A tyrosine on a helix, flanked by other hydrophobic side chains with glutamates to one side and a lysine to the other, marked the binding site on this Post-SET domain-containing protein from Bacteroidota. The binder was an 86-residue minibinder. All structures and binding effects described here were predicted by computer, and none was measured in a laboratory.

Target sequence: MEKTLDTINIELKVYAVLSEPDNIWMQGDIEIFINGEKPYNEGDIIDSYILQESLIKNGSYFIFSCSCGIPQCSGWLKGINVTHTTNTITWEDLNHNKIWNFEKSKIEQDLKNINEEVKIFKQYFAGKKIEYVGCGYNL

Starting binder: GKIDLVDVRLRIEDKGIRSFLFKEELDDDDDDERFRIPLIVIDADGKAKFYEKEVDDENDITDPKSEDDLRKLIKEFEDDGELVIN

This is the structural model for those sequences.
Amino acid sequence: MEKTLDTINIELKVYAVLSEPDNIWMQGDIEIFINGEKPYNEGDIIDSYILQESLIKNGSYFIFSCSCGIPQCSGWLKGINVTHTTNTITWEDLNHNKIWNFEKSKIEQDLKNINEEVKIFKQYFAGKKIEYVGCGYNL
Amino acid sequence: GKIDLVDVRLRIEDKGIRSFLFKEELDDDDDDERFRIPLIVIDADGKAKFYEKEVDDENDITDPKSEDDLRKLIKEFEDDGELVIN
């Protein structure tokens, strides 16, 4: 079992949604890159509530899901097995035979940054009368 | 002007500073196509500054590819743009 740390980046993707009539709003979604690549299918969503729960204790967590809200629809038959040590967190994806070992503080910092960005974007776009909506983690 | 479209052009992070460049297409009654280019800079302490610049051509603002490019862009916005306070 290799203990080399993998690189994880958790980012807020912000985009505009235009709906009729002339209604525009900003959407924020979480994106995850492991070693520079997304470990999930295009169209899948990140469950931010479950992601945050996975940082608390060991367990099996459906961090990735189909956009319909049912993980199995996108092939997530088993949750991600998450194991903590003092300074690291291990994700095991039995669906695709992947295992990753991350520095826990990197994940915590990325999520802290996202929370700051959400507040800042809400403030900025509110000044333009444009609503900001975050999927599953409205802070 | 009425904002017709908003797009995210760039996210860049260097030394704890996160910068976000957007593009807003403006729909004006006088038929002139114009763009507003917001720049949001979040420093290492999490404090944000908001800048905006209006241009006739979105390509008049070049996406930064380095910290030096970003610093030049911020100075351009400070000199020729508007600091936005919310």

The binder's strands lay against the target's helical Ile120, Phe121, Tyr124 and Phe125, with salt bridges to Glu116, Glu117 and Lys128. Each mutant was made from the best binder so far, called the template, and compared with it.

For the V6K, V8P, S19A, P38G mutant, the predicted strength of binding persisted. The binder's Val6 and Val8 had packed on the target's Met26 and Val14, and their replacements made no lasting contact. Gly38 only grazed the target's Tyr124, and position 19 stayed out of the interface. The lost packing apparently contributed little, and the template was unchanged.

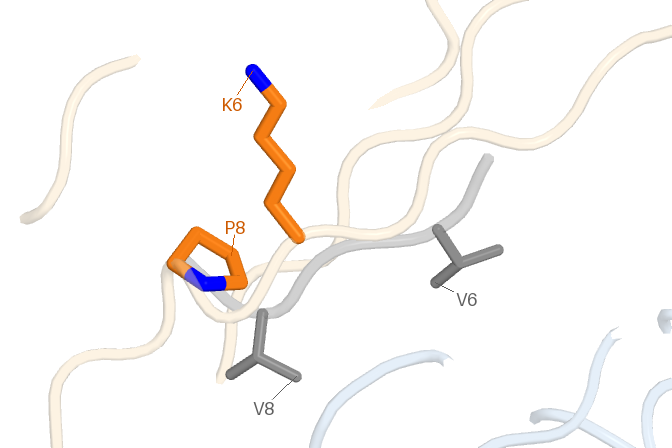
V6K and V8P, with the old binder laid onto the new pose, old side chains gray and new ones orange; target residues, blue in the close-ups, are too distant to appear here. Only one of the repeated predictions is pictured each time, with dashes for its possible hydrogen bonds; the text counts only contacts that most of the models share.

The complex with the binder bearing K2T, R18Q, G46A and A48E was likely far looser than with the template. No reliable pose emerged. The binder's Arg18 had formed salt bridges with the target's Glu116 and Glu117 and a hydrogen bond to the Asn113 backbone, and neutral glutamine cannot pair charges. A48E also put an acid where alanine had packed on the target's Ile120. Either could have been costly.

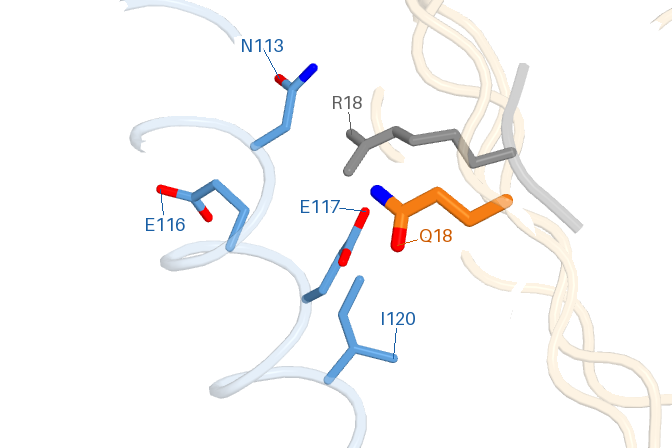
R18Q with target Asn113, Glu116, Glu117 and Ile120.

D4S, P38Q, I40L and A44P together seemed to diminish predicted affinity sharply, leaving the pose uncertain. The binder's Pro38 and Ile40 had both packed on the target's Tyr124, and Ile40 also on Phe121. A polar glutamine and a differently branched leucine may have fitted these rings poorly, though a proline in the loop at 44 could also have strained the binder.

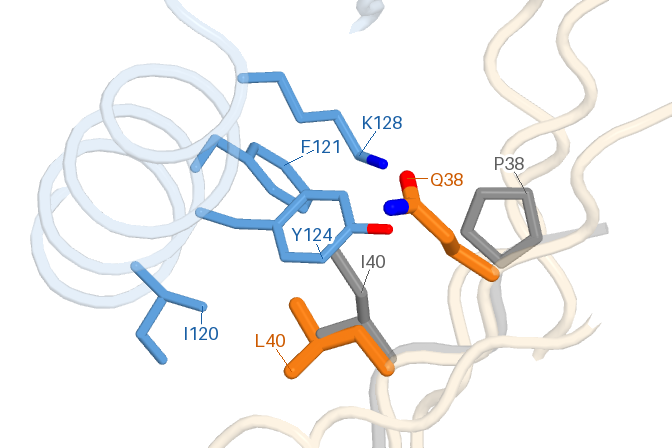
I40L and P38Q, laid onto the template's pose, with target Ile120, Phe121, Tyr124 and Lys128.

For the V6Y, R11M, R18Y, F20P mutant, computed affinity fell steeply, and the binder could not be placed with confidence. It had lost Arg11 and Arg18, both partners of the target's Glu117, and the Phe20 ring that packed on the target's Glu117 and Phe121. Proline, lacking a backbone NH, may also have disrupted the second strand.

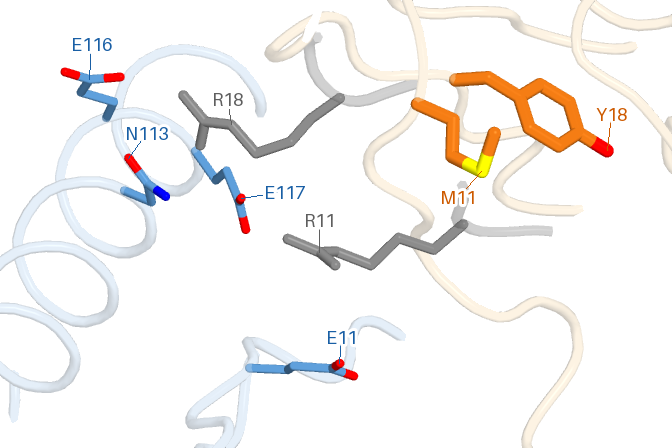
R18Y and R11M, laid onto the template's pose, with target Glu11, Asn113, Glu116 and Glu117.

The V8I, I40M, I42V, N86M mutant was predicted to bind much less strongly and had no dependable pose. The binder's Ile40 and Ile42 had covered the target's Ile120, Phe121 and Tyr124. Flexible methionine and shorter valine kept the hydrophobic character, so shape may have mattered here, although neither mutation was tried alone.

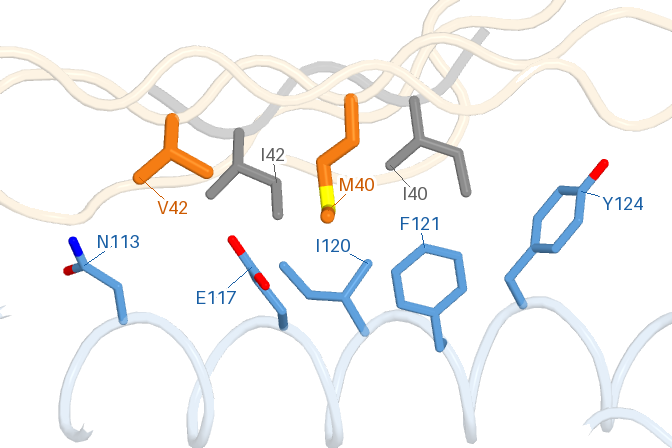
I40M and I42V with target Asn113, Glu117, Ile120, Phe121 and Tyr124.

With K2Y, V6Y, F20H and R36Q, the modelled strength of binding shrank. The binder's His20 still packed on the target's Phe121 and hydrogen-bonded to Glu117, and R36Q removed a positive charge near the target's Lys128. However, neither new tyrosine found a steady partner, and the binder lost Arg18's backbone hydrogen bond, Glu24's salt bridge to Lys128 and Phe50's packing on Gln123. Those losses apparently outweighed any gain.

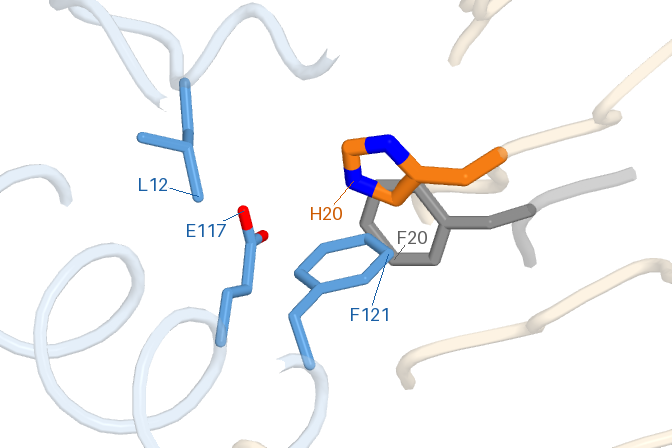
F20H with target Leu12, Glu117 and Phe121.

The complex with the R18K, F20H, R36Q, N86L mutant was likely much looser, and its modelled pose shifted. The binder's Lys18 kept the salt bridge to the target's Glu117 but lost Glu116 and Asn113, suggesting that lysine could not match arginine's broad hydrogen-bonding group. His20 retained only Phe121. Leu86 gained packing on the target's Tyr124, but the binder's Ile40 left that ring, and its Arg11 and Glu24 lost their salt bridges.

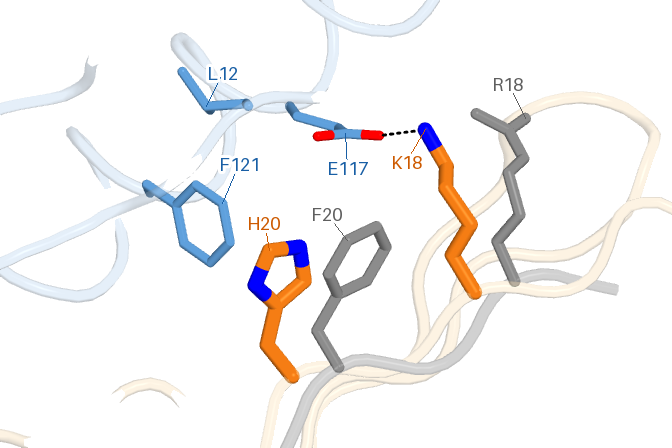
R18K and F20H, with the old binder laid onto the new pose, beside target Leu12, Glu117 and Phe121.

L5F, D7Y, S19A and K23S seemed to enhance predicted affinity. The binder's Leu5 had only brushed the target's Ile24, whereas Phe5 packed on Ala16, Ile24, Met26 and Phe125. Tyr7, replacing an aspartate with no steady contact, packed on the target's Val14 and Phe121 and hydrogen-bonded to the Leu12 backbone. Positions 19 and 23 stayed out of contact, so the gain plausibly came from aromatic rings covering more hydrophobic surface. This mutant became the template.

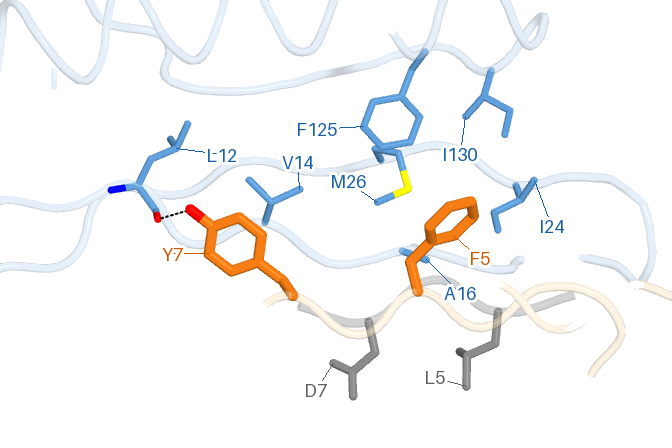
L5F and D7Y, with the old binder laid onto the new pose, among target Leu12, Val14, Ala16, Ile24, Met26 and Phe125.

For the K2I, F20H, R36D, P38M mutant, predicted affinity fell far below the template's, and the pose moved. The binder's His20 held the target's Phe121 but lost the packing on Glu117. Met38 reached the target's Tyr124 and Lys128, while Asp36 found no steady partner despite the nearby lysine. The longer side chain at 38 or the more polar ring at 20 may have unseated the binder.

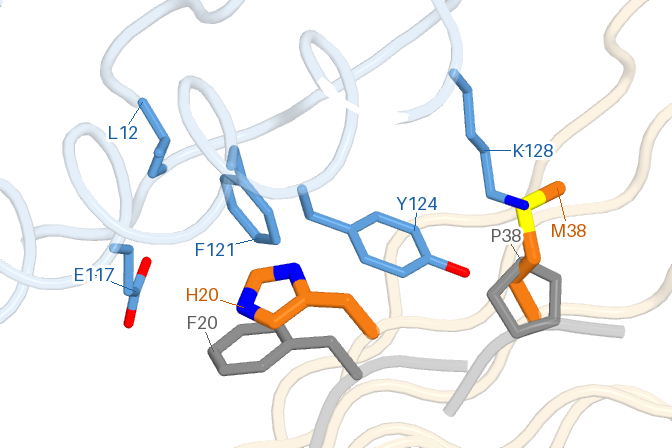
F20H and P38M with target Leu12, Glu117, Phe121, Tyr124 and Lys128.

The K2E, R9D, P38R, I85K mutant was expected to bind far less strongly, and its placement was unresolved. In the template, the binder's Arg9 formed a salt bridge with the target's Glu117, which aspartate would repel. Pro38 and Ile85 had packed on the target's Tyr124, and their cationic replacements may have been unwelcome so near its Lys128.

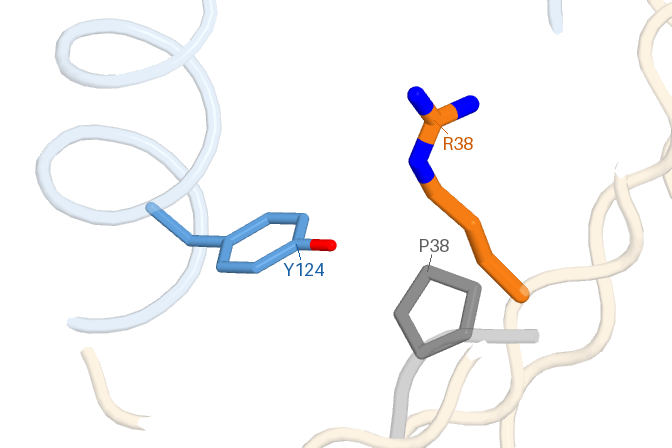
P38R with target Tyr124.

For the F5M, R9D, R18Y, F20Y mutant, the computed strength of binding shrank greatly, with no trustworthy pose. The binder gave up both Arg9 and Arg18 opposite the target's glutamates, a likely cause. It also lost the broadly packed Phe5 ring and gained a hydroxyl at 20, beside the target's Phe121.

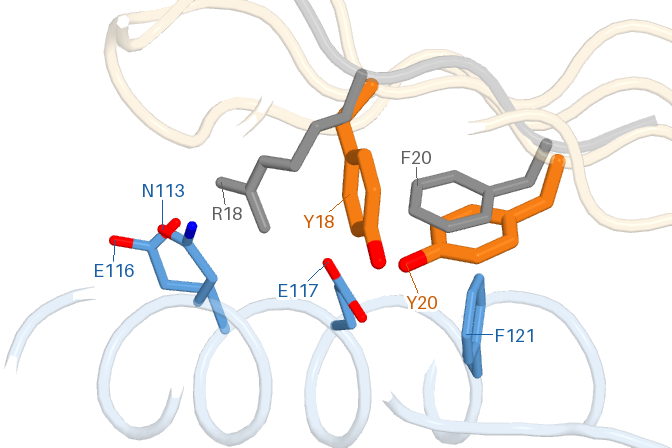
R18Y and F20Y, laid onto the template's pose, with target Asn113, Glu116, Glu117 and Phe121.

The complex with the binder bearing R9K, R36Y, I40V and E52L was likely far looser, and no clear pose was predicted. The binder's Glu52 had hydrogen-bonded to the target's Tyr124 and paired with Lys128, neither of which leucine can do. Valine at 40 also offered less bulk to the target's Phe121 and Tyr124, while R9K at least preserved the charge facing Glu117.

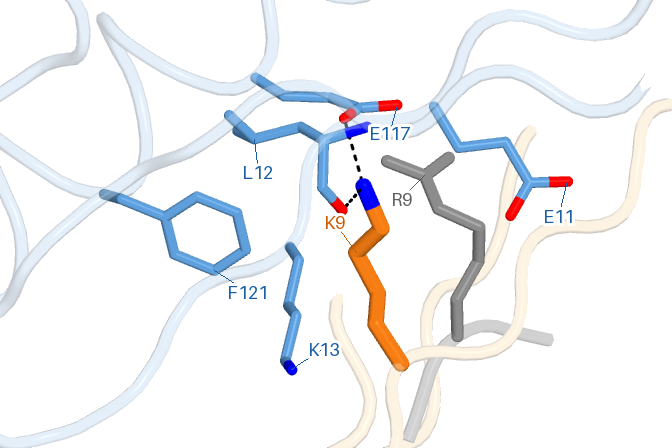
R9K with target Glu11, Leu12, Lys13, Glu117 and Phe121.

K2W, F20L, I42L and E52I seemed to diminish modelled affinity severely, again without a settled pose. The binder lost Glu52's polar bonds and the Phe20 ring against the target's Phe121, and I42L reshaped the side chain on the target's Glu117 and Ile120. Hydrophobicity alone apparently could not replace those fits.

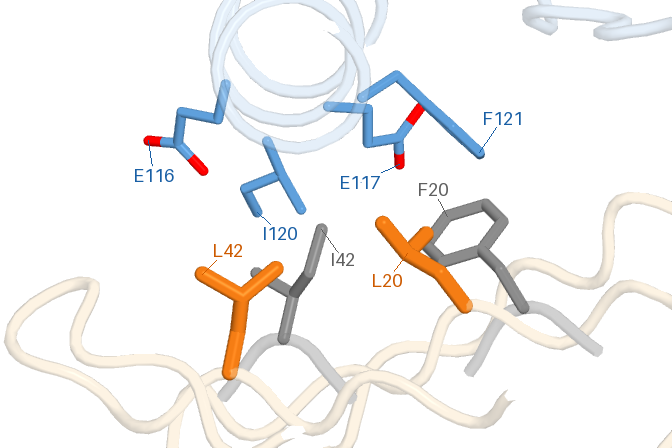
F20L and I42L with target Glu116, Glu117, Ile120 and Phe121.

For the I3F, Y7E, P38A, A48G mutant, predicted affinity stayed about level. The binder's Phe3 packed on the target's Ile130 as well as Ile24, Ala38 kept the contact with Tyr124, and Gly48 only skimmed Ile120. Glu7 lost all of the tyrosine's contacts, so either those were dispensable or Phe3 compensated. The template was retained.

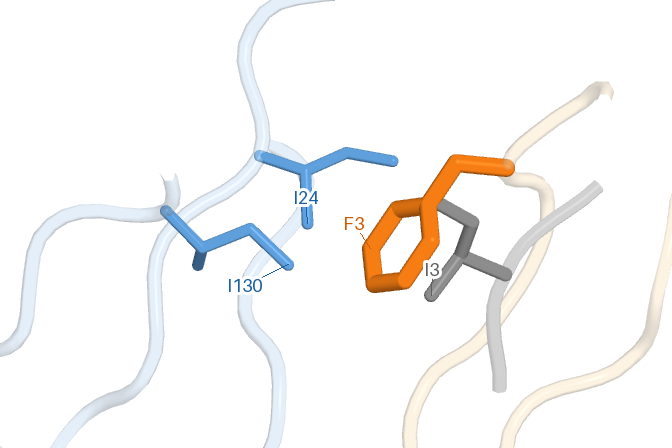
I3F with target Ile24 and Ile130.

The D4N, D14S, F50A, I85L mutant was predicted to bind more strongly. The binder's Phe50 had packed on the target's Ile120, Gln123 and Tyr124, whereas Ala50 hardly reached Tyr124. Leu85 now covered that patch, adding Ile120 to the partners of Ile85, perhaps by using the vacated space. The binder's Glu24 gained a hydrogen bond to Tyr124, and its Lys2 and Phe5 gained packing on the target's Asp22 and Leu18. Asn4 and Ser14 made little or no contact. No mutation could be credited alone, and all were carried into the new template.

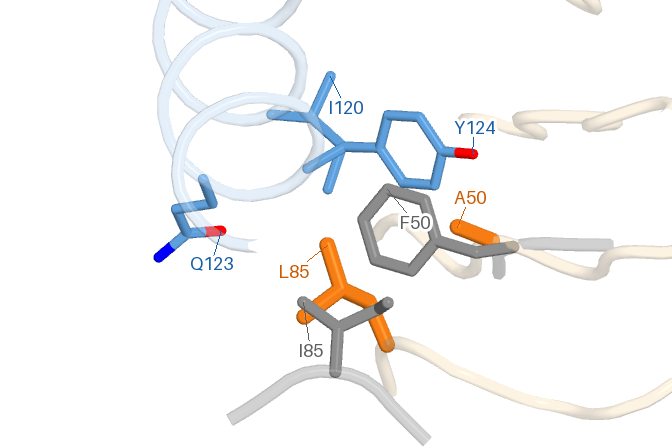
I85L and F50A with target Ile120, Gln123 and Tyr124.

The V6I, R11A, R18K, L85V mutant was predicted to bind much less strongly. The binder's Ile6 packed on the target's Met26 and Phe125 just as valine had. Ala11, however, lost the salt bridge to the target's Glu117, and Lys18 again kept only Glu117. The shorter Val85 left the target's Ile120 and scarcely met Gln123 and Tyr124. A regained salt bridge from binder Glu24 to target Lys128 apparently could not offset weakening at both ends of the helical site.

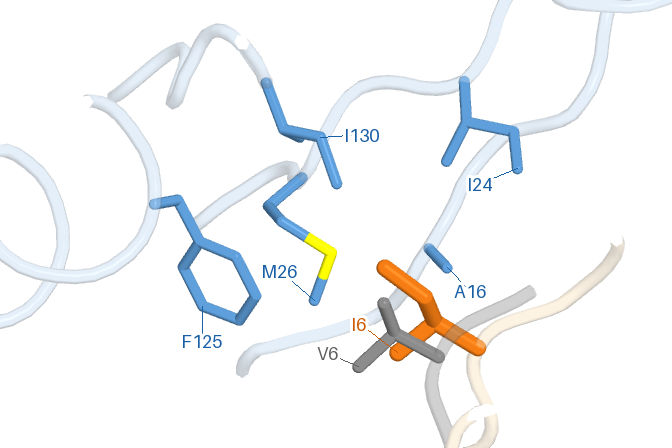
V6I with target Ala16, Ile24, Met26, Phe125 and Ile130.

The best design carried D4N, L5F, D7Y, D14S, S19A, K23S, F50A and I85L. It was predicted to bind far better than the starting binder, with a confidently modelled interface.

Final binder: GKINFVYVRLRIESKGIRAFLFSEELDDDDDDERFRIPLIVIDADGKAKAYEKEVDDENDITDPKSEDDLRKLIKEFEDDGELVLN

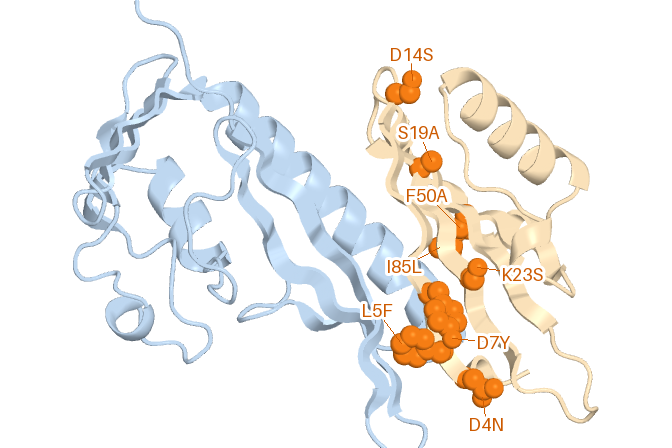
The final complex, with the target pale blue, the binder pale orange and side chains that differ from the start as orange spheres.

The predictions favored a closely fitted hydrophobic surface over the target's Ile120, Phe121, Tyr124 and Phe125, supplied by binder Phe20, Phe22, Ile40, Ile42 and Leu85, the last alongside a small residue at 50. They favored arginines at binder positions 18 and 11 facing the target's glutamates, and binder Glu52 bonding to the target's Tyr124 and Lys128. Binder Phe5 extended the interface to the target's Ala16 and Leu18, whereas Tyr7 made no steady contact in the final model.

Binder position 38 tolerated proline, alanine or glycine, while longer side chains appeared only in much weaker mutants. The predictions also argued against replacing binder Arg18, even with lysine, altering Phe20, Ile40 or Ile42, reversing the charge of Arg9, or making position 52 hydrophobic. Because mutations always came in groups, these preferences remained inferences.